User: What surface does this 93-residue minibinder cover on its target, the group-specific protein from the Bacillus cereus group?

Target: MAVYKVEFSYDSGNSAYVLVETDMTHVQITNHFGNKLTDCAAIGYVREGQSRILALNNVTSITIALLTTAPNAVNIKDFIYYGK

Starting binder: SEEEQKSEVTANDIYVQSALDSGDLEQLKKARRFLRRMIRNLERALERLEDAGSDSPRDKRRYRRFSEQLRQYREWLRRIKRKIRELEREQNQ

The predicted pose of the binder on its target:
Amino acid sequence: MAVYKVEFSYDSGNSAYVLVETDMTHVQITNHFGNKLTDCAAIGYVREGQSRILALNNVTSITIALLTTAPNAVNIKDFIYYGK
Amino acid sequence: SEEEQKSEVTANDIYVQSALDSGDLEQLKKARRFLRRMIRNLERALERLEDAGSDSPRDKRRYRRFSEQLRQYREWLRRIKRKIRELEREQNQ
Repeated sequence: MAVYKVEFSYDSGNSAYVLVETDMTHVQITNHFGNKLTDCAAIGYVREGQSRILALNNVTSITIALLTTAPNAVNIKDFIYYGK
Repeated sequence: SEEEQKSEVTANDIYVQSALDSGDLEQLKKARRFLRRMIRNLERALERLEDAGSDSPRDKRRYRRFSEQLRQYREWLRRIKRKIRELEREQNQ
């Protein structure tokens, strides 16, 4: 299991991120989220007992960094993807 | 050095290069859609900055960064389109 910081940069100049736990390699998680950016409008997940949503429609870039450890990482299997 | 840079390299570059290296027409077509979407978002961002007419240092930095990203993504899109044409020609022979 590895933990990645997946950060979305937006056309506003703002950014948002999620910490993701997965067995995927860096290339695999990149392809996963690249595909989701193409096909989906938002990602849903639960963190600390709260439902959260990250918008994907206005993203201008993704940055994905491997971390050694992080609390509150979301397992990649627990994301919900919303269509357009 | 390069390993540190690799950990902070944008996933966009990796996604596009992975598609180019794959030789897979379906992956390449997905990367084409991805780039068209990113380009559209960057064009809108630049348009908003131009319409706002701000001289602030922050907005000038954003404009330069978005402009550079747009140029890069347009170059990647040309490469993806070229590779798609090459593969489609090979499949039609």

Expert: It covers a target helix around Thr30 to Asp39, a neighbouring strand around Thr60 to Ile64, and loops bearing Asp11 and Asn57 to Val59. The binder's second and third helices make most of the contacts. The structures and binding effects described here, however believable, are computed rather than measured.

User: Does the binder mutation pair p.Lys6Asp/p.Ala11Leu favour binding or disfavour it?

Expert: It strongly disfavours predicted binding, so the starting sequence remains the working design. Binder Ala11, in the second helix, sits against target Ile62 and Ile64 and shares a backbone hydrogen bond with Ile62. Leucine keeps these contacts and also reaches target Thr30 and Phe33, perhaps crowding the site. In the binder's first helix, Asp6 grazes target Leu66, where lysine has no lasting contact. This candidate alone cannot separate the two effects.

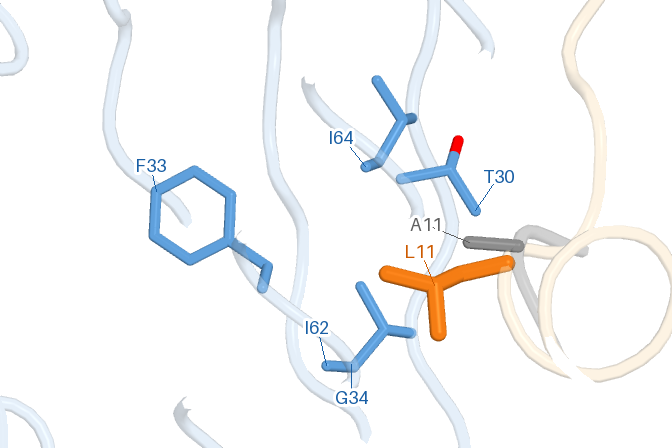
Binder p.Ala11Leu is shown with target Thr30, Phe33, Ile62 and Ile64, with the old side chain gray, the new one orange and target residues blue. Here and below, any dashes link polar atoms that lie close in one sampled model; the discussion ignores those that don't recur across predictions.

User: Briefly: p.Lys81Glu and binding?

Expert: No appreciable effect is predicted, and the mutation is not kept. Neither side chain engages the target from this spot on the binder's fourth helix, which probably explains why reversing the charge matters so little.

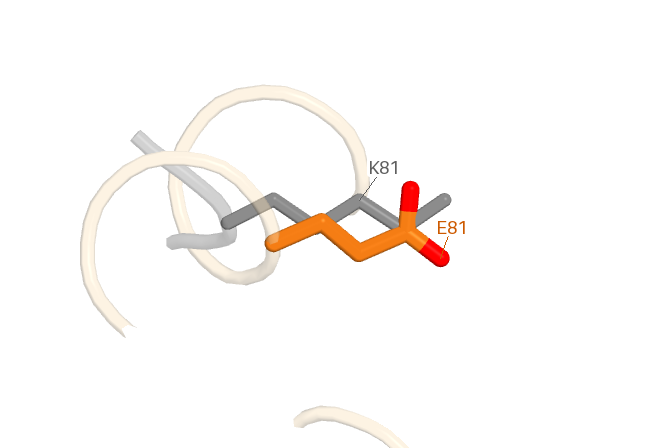
Binder p.Lys81Glu is shown, with no target residue near enough to draw.

User: Relative to the working design, is p.Ala11Leu alone a tighter or a looser binder?

Expert: Much looser in the prediction, so alanine stays. Here the leucine lies against target His26 and Ile64, giving up both the packing and the backbone hydrogen bond with target Ile62. A small side chain seems to help the binder's backbone approach the target strand.

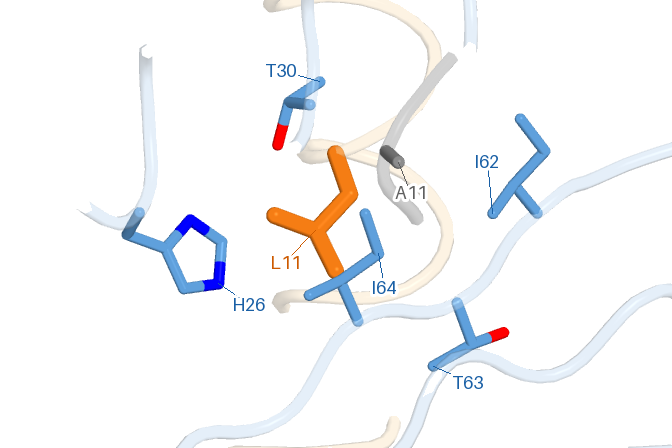
Binder p.Ala11Leu is shown with target His26, Thr30, Ile62 and Ile64.

User: Rank p.Leu42Tyr against the working design: which binds more strongly?

Expert: The working design, by a wide computed margin, and it stays. Either residue at this third-helix position rests on target Thr60, but with tyrosine, binder Phe66 loses its contact with target Asp11. The larger ring may fit poorly among its present neighbours, though the contacts do not establish that.

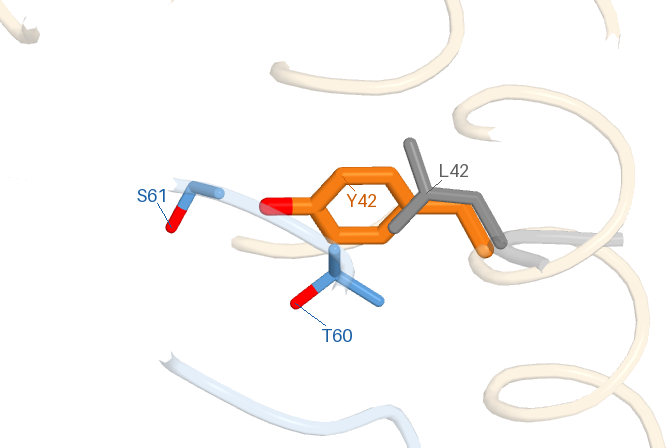
Binder p.Leu42Tyr is shown beside target Thr60 and Ser61.

User: Does p.Met38Ile/p.Leu42Tyr favour binding or disfavour it?

Expert: It favours predicted binding, and this candidate becomes the working design. Binder Met38 touches target Val59 and Thr60, whereas Ile38 keeps only Thr60, which binder Tyr42 also touches. Binder Asn12 gains a hydrogen bond to the target Thr60 backbone as binder Tyr73 loses one. Binder Arg33 and Phe66 stop packing against target Thr38 and Asp11, respectively.

Since tyrosine alone fares poorly, isoleucine makes the difference in its presence. The two positions lie a helical turn apart, so the shorter side chain may leave room for the ring. Whether isoleucine helps without tyrosine is unknown.

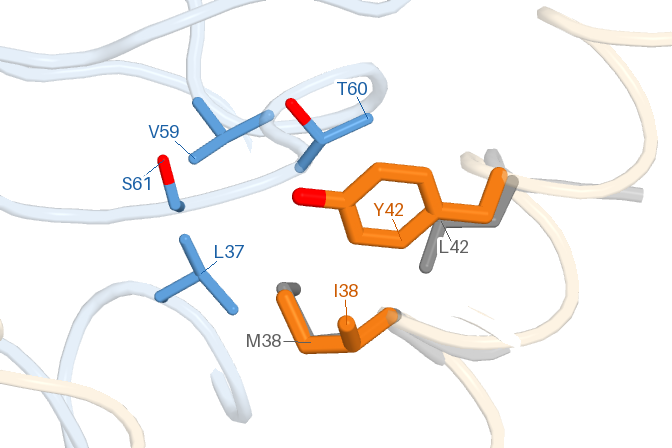
Binder p.Met38Ile/p.Leu42Tyr is shown with target Leu37, Val59, Thr60 and Ser61.

User: Briefly: p.Arg48Val/p.Arg62Gln and binding?

Expert: The pair impairs modelled binding and is dropped. Binder Arg48, in the third helix, forms a salt bridge with target Asp11, while the short, uncharged valine finds no stable partner. In the fourth helix, binder Arg62 hydrogen-bonds to the backbone of target Ser12, while glutamine only brushes target Gly13. Both polar links to this loop disappear, and either loss could be responsible.

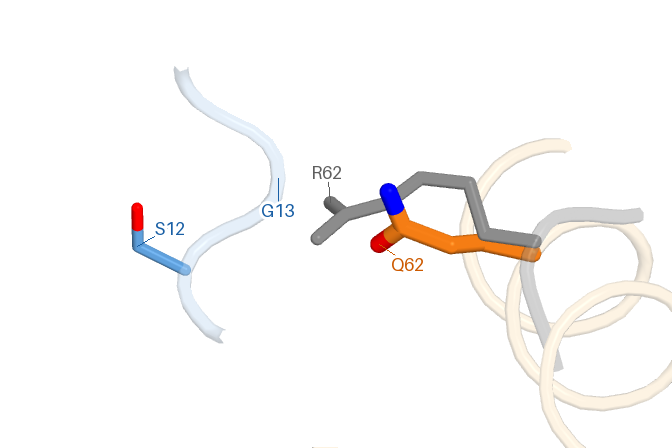
Binder p.Arg62Gln is shown near target Ser12 and Gly13.

User: Is the p.Asn41Arg candidate tighter or looser than the working design?

Expert: It is expected to be far looser, so asparagine remains. From the third helix, binder Asn41 hydrogen-bonds to the backbone of target Asn57 and Val59. Arginine keeps the first bond and adds one to target Asn58, but lets go of Val59. Binder Lys30, Phe34 and Arg37 also lose packing contacts, although binder Ser18 gains a hydrogen bond to target Asn31. The compact amide probably matches this loop's backbone better than a long, charged chain does.

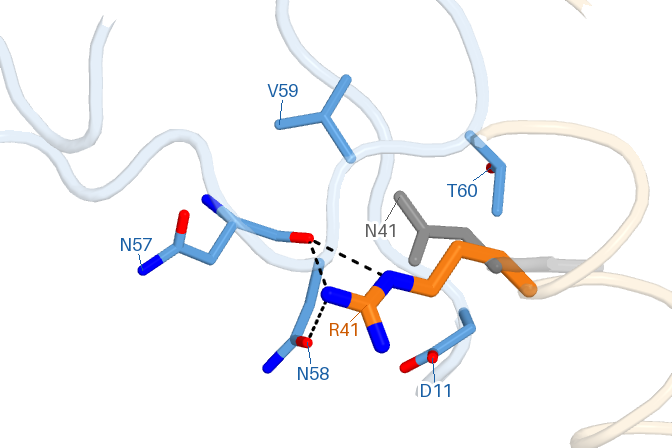
Binder p.Asn41Arg is shown with target Asn57, Asn58 and Val59.

User: Which binds more strongly, p.Ala11Glu or the working design?

Expert: The working design is predicted to be far stronger and is retained. With glutamate, the binder shifts on the target, and the residue trades its hold on target Ile62 and Ile64 for glancing contact with Ile53 and Leu54. Binder Lys30 and Phe34 lose contacts along the target helix too. A larger, charged group seems ill suited to the snug hydrophobic site that alanine occupies.

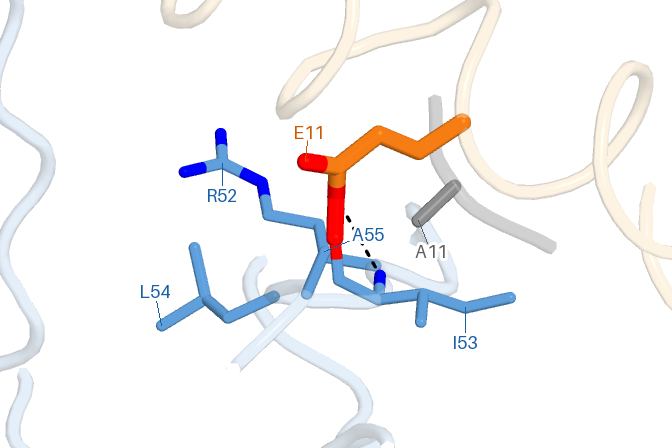
Binder p.Ala11Glu is shown near target Ile53 and Leu54, with the old binder laid onto the new pose.

User: Does p.Arg37Ile favour binding or disfavour it?

Expert: It favours binding in the model and joins the working design. Binder Arg37, in the third helix, touches target Leu37 and hydrogen-bonds to target Asn57, but it also lies against target Lys84, another positive charge. Isoleucine nestles against target Leu37 and Thr38 instead. Relief from charge repulsion, together with compact nonpolar packing, plausibly outweighs the lost hydrogen bond.

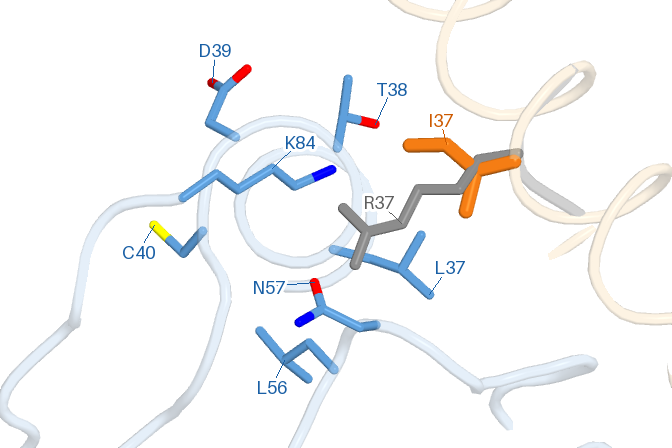
Binder p.Arg37Ile is shown with target Leu37, Thr38, Asn57 and Lys84.

User: Briefly: p.Ile38Met/p.Arg48Lys and binding?

Expert: Predicted binding is greatly impaired, and neither mutation is kept. Methionine adds a contact with target Val59, but binder Ile37 comes away from target Leu37, and binder Lys30 from target Thr38. Binder Lys48 retains the positive charge yet scarcely reaches target Asp11, so the salt bridge goes. The candidate also restores the binder's earlier unfavourable pairing of Met38 with Tyr42, so either mutation could contribute.

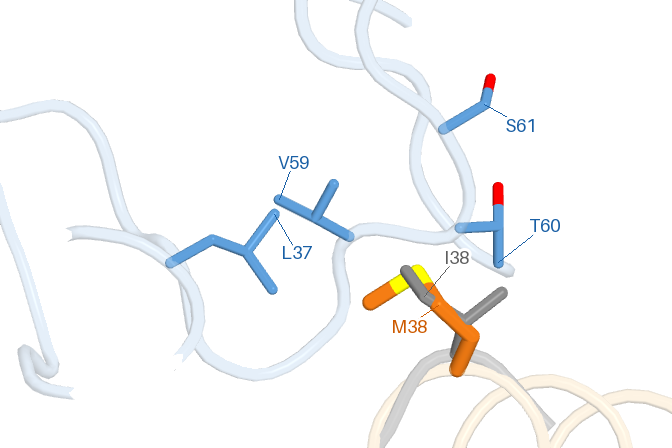
Binder p.Ile38Met is shown with target Leu37, Val59, Thr60 and Ser61.

User: Compared with the working design, is p.Ile14Met tighter or looser?

Expert: Neither; computed affinity is about level, and isoleucine stays. Binder Ile14, in the second helix, leans on target Thr30, and methionine extends this to target His26 and Val27. The cost of ordering a more flexible side chain may offset the broader contact.

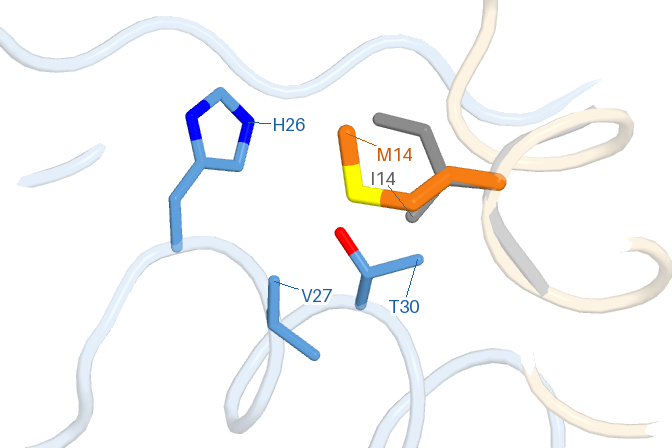
Binder p.Ile14Met is shown with target His26, Val27 and Thr30.

User: Put p.Ala11Leu into the current working design and rank the two: which binds more strongly?

Expert: The working design does, according to the prediction, and it keeps its alanine. Leucine preserves the contacts with target Thr30, Ile62 and Ile64, including the backbone hydrogen bond, and adds target Phe33. These contacts do not explain the decline, but a tight limit on size would fit every substitution tried here.

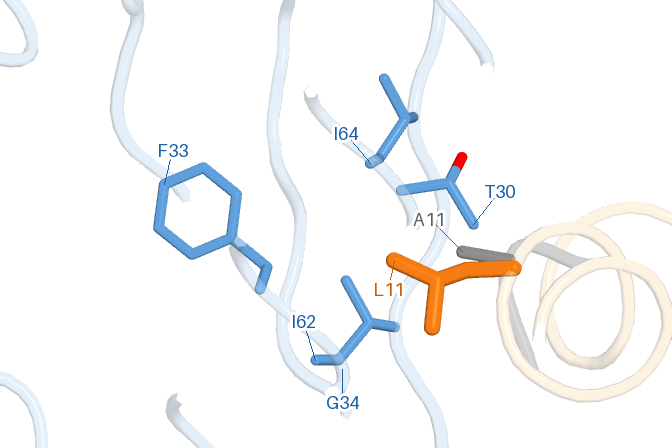
Binder p.Ala11Leu is shown among target Thr30, Phe33, Ile62 and Ile64.

User: Does p.Asn12Phe/p.Tyr15Leu favour binding or disfavour it?

Expert: It heavily disfavours modelled binding and is set aside. In the working design's second helix, Asn12 hydrogen-bonds to the backbone of target Thr60 and Ile62. Binder Tyr15 lies along target Asn31, Gly34 and Asn35, hydrogen-bonding to Asn35. Neither new side chain can make such bonds, which may matter. The candidate cannot be placed reliably on the target, however, so its contacts are unknown, as is each mutation's share of the loss.

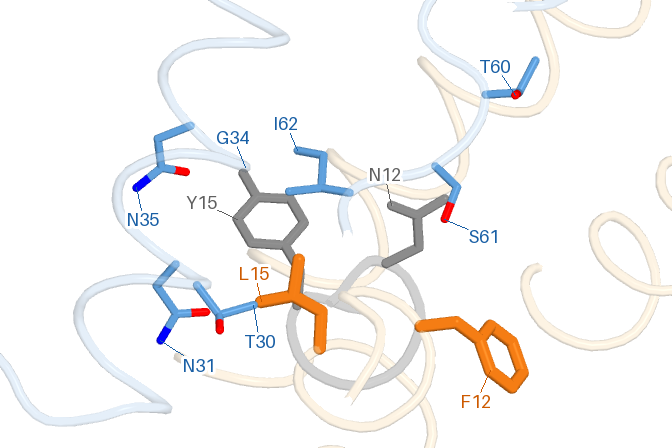
Binder p.Asn12Phe/p.Tyr15Leu is shown with target Asn31, Gly34, Asn35, Thr60, Ser61 and Ile62.

User: Briefly: p.Val9Asn and binding?

Expert: It sharply impairs predicted binding, so valine stays. Neither residue holds a contact with the target from this binder loop, yet the candidate docks differently. Direct contacts offer no explanation, though the loop might help position the second helix just beyond it.

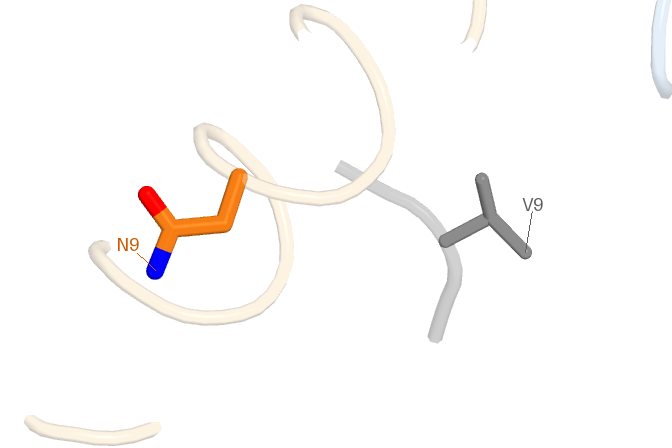
Binder p.Val9Asn is shown with the old binder laid onto the new pose and no target residue close enough to draw.

User: Relative to the working design, is p.Ser18Asn tighter or looser?

Expert: Neither; expected affinity roughly matches, and the mutation is not carried forward. Binder Ser18, in the second helix, only skims target Asn31, while asparagine hydrogen-bonds to it. Binder Arg44 also gains a hydrogen bond to target Asn58, but binder Ala11 loses touch with target Thr30. The changes may cancel, or the new bonds may offer little over bonds to water.

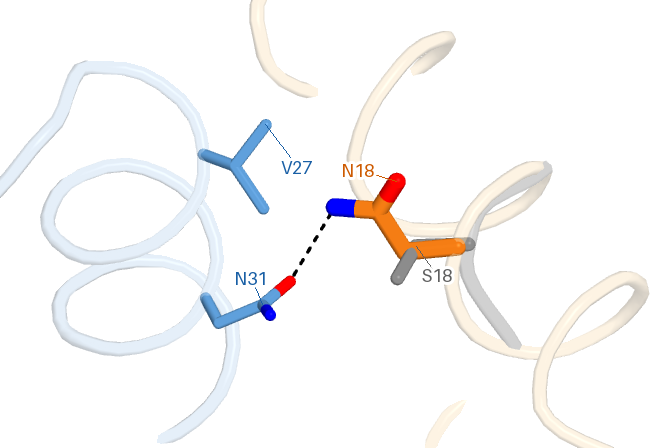
Binder p.Ser18Asn is shown with target Val27 and Asn31.

User: Rank p.Ile37Pro against the working design: which binds more strongly?

Expert: The working design is far stronger in the prediction and stands. Proline gives up isoleucine's packing against target Leu37 and Thr38. Binder Ala11, Tyr15 and Ile38 also lose packing against target Thr30, Asn35 and Leu37, respectively. Proline lacks the backbone NH that a helix uses for hydrogen bonding, so distortion of the third helix is a likely cause.

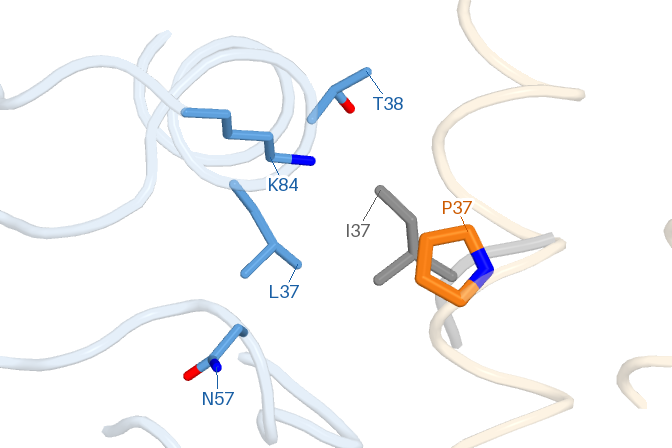
Binder p.Ile37Pro is shown with target Leu37, Thr38, Asn57 and Lys84.

User: Which design comes out best overall?

Expert: The one carrying p.Arg37Ile/p.Met38Ile/p.Leu42Tyr. It is predicted to bind better than the starting design, and its interface is modelled with confidence.

Final binder: SEEEQKSEVTANDIYVQSALDSGDLEQLKKARRFLRIIIRNYERALERLEDAGSDSPRDKRRYRRFSEQLRQYREWLRRIKRKIRELEREQNQ

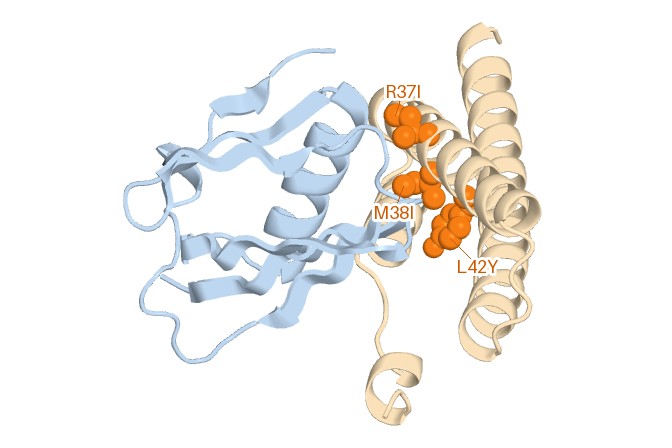
The whole final complex is shown with the target pale blue, the binder pale orange and the side chains of p.Arg37Ile/p.Met38Ile/p.Leu42Tyr as orange spheres.

User: What does this target want from a binder?

Expert: The predictions favour a close approach to its exposed backbone. That means a small alanine at binder position 11, against target Ile62, and compact amides at binder positions 12 and 41, bonding to the target strand and the loop before it. Binder Tyr15 and Phe34 lay aromatic rings over target Gly34, though their individual contributions are untested.

Over target Leu37, Thr38 and Thr60, the predictions favour branched hydrophobic isoleucines at binder positions 37 and 38, with Tyr42 accepted beside Ile38 but not beside Met38. Positive side chains meet the target's acidic spots: binder Lys30 and Arg33 pair with target Asp39, and binder Arg48 with target Asp11. That last arginine looks worth keeping, although it is only ever replaced alongside another mutation.

The predictions argue against bulk or negative charge at binder position 11, arginine or proline at 37, arginine at 41, asparagine at 9, and removing the polar groups at 12 and 15 together. Extra contacts from binder positions 14 and 18 bring no computed gain, so fit appears to matter more than simply touching more of the target.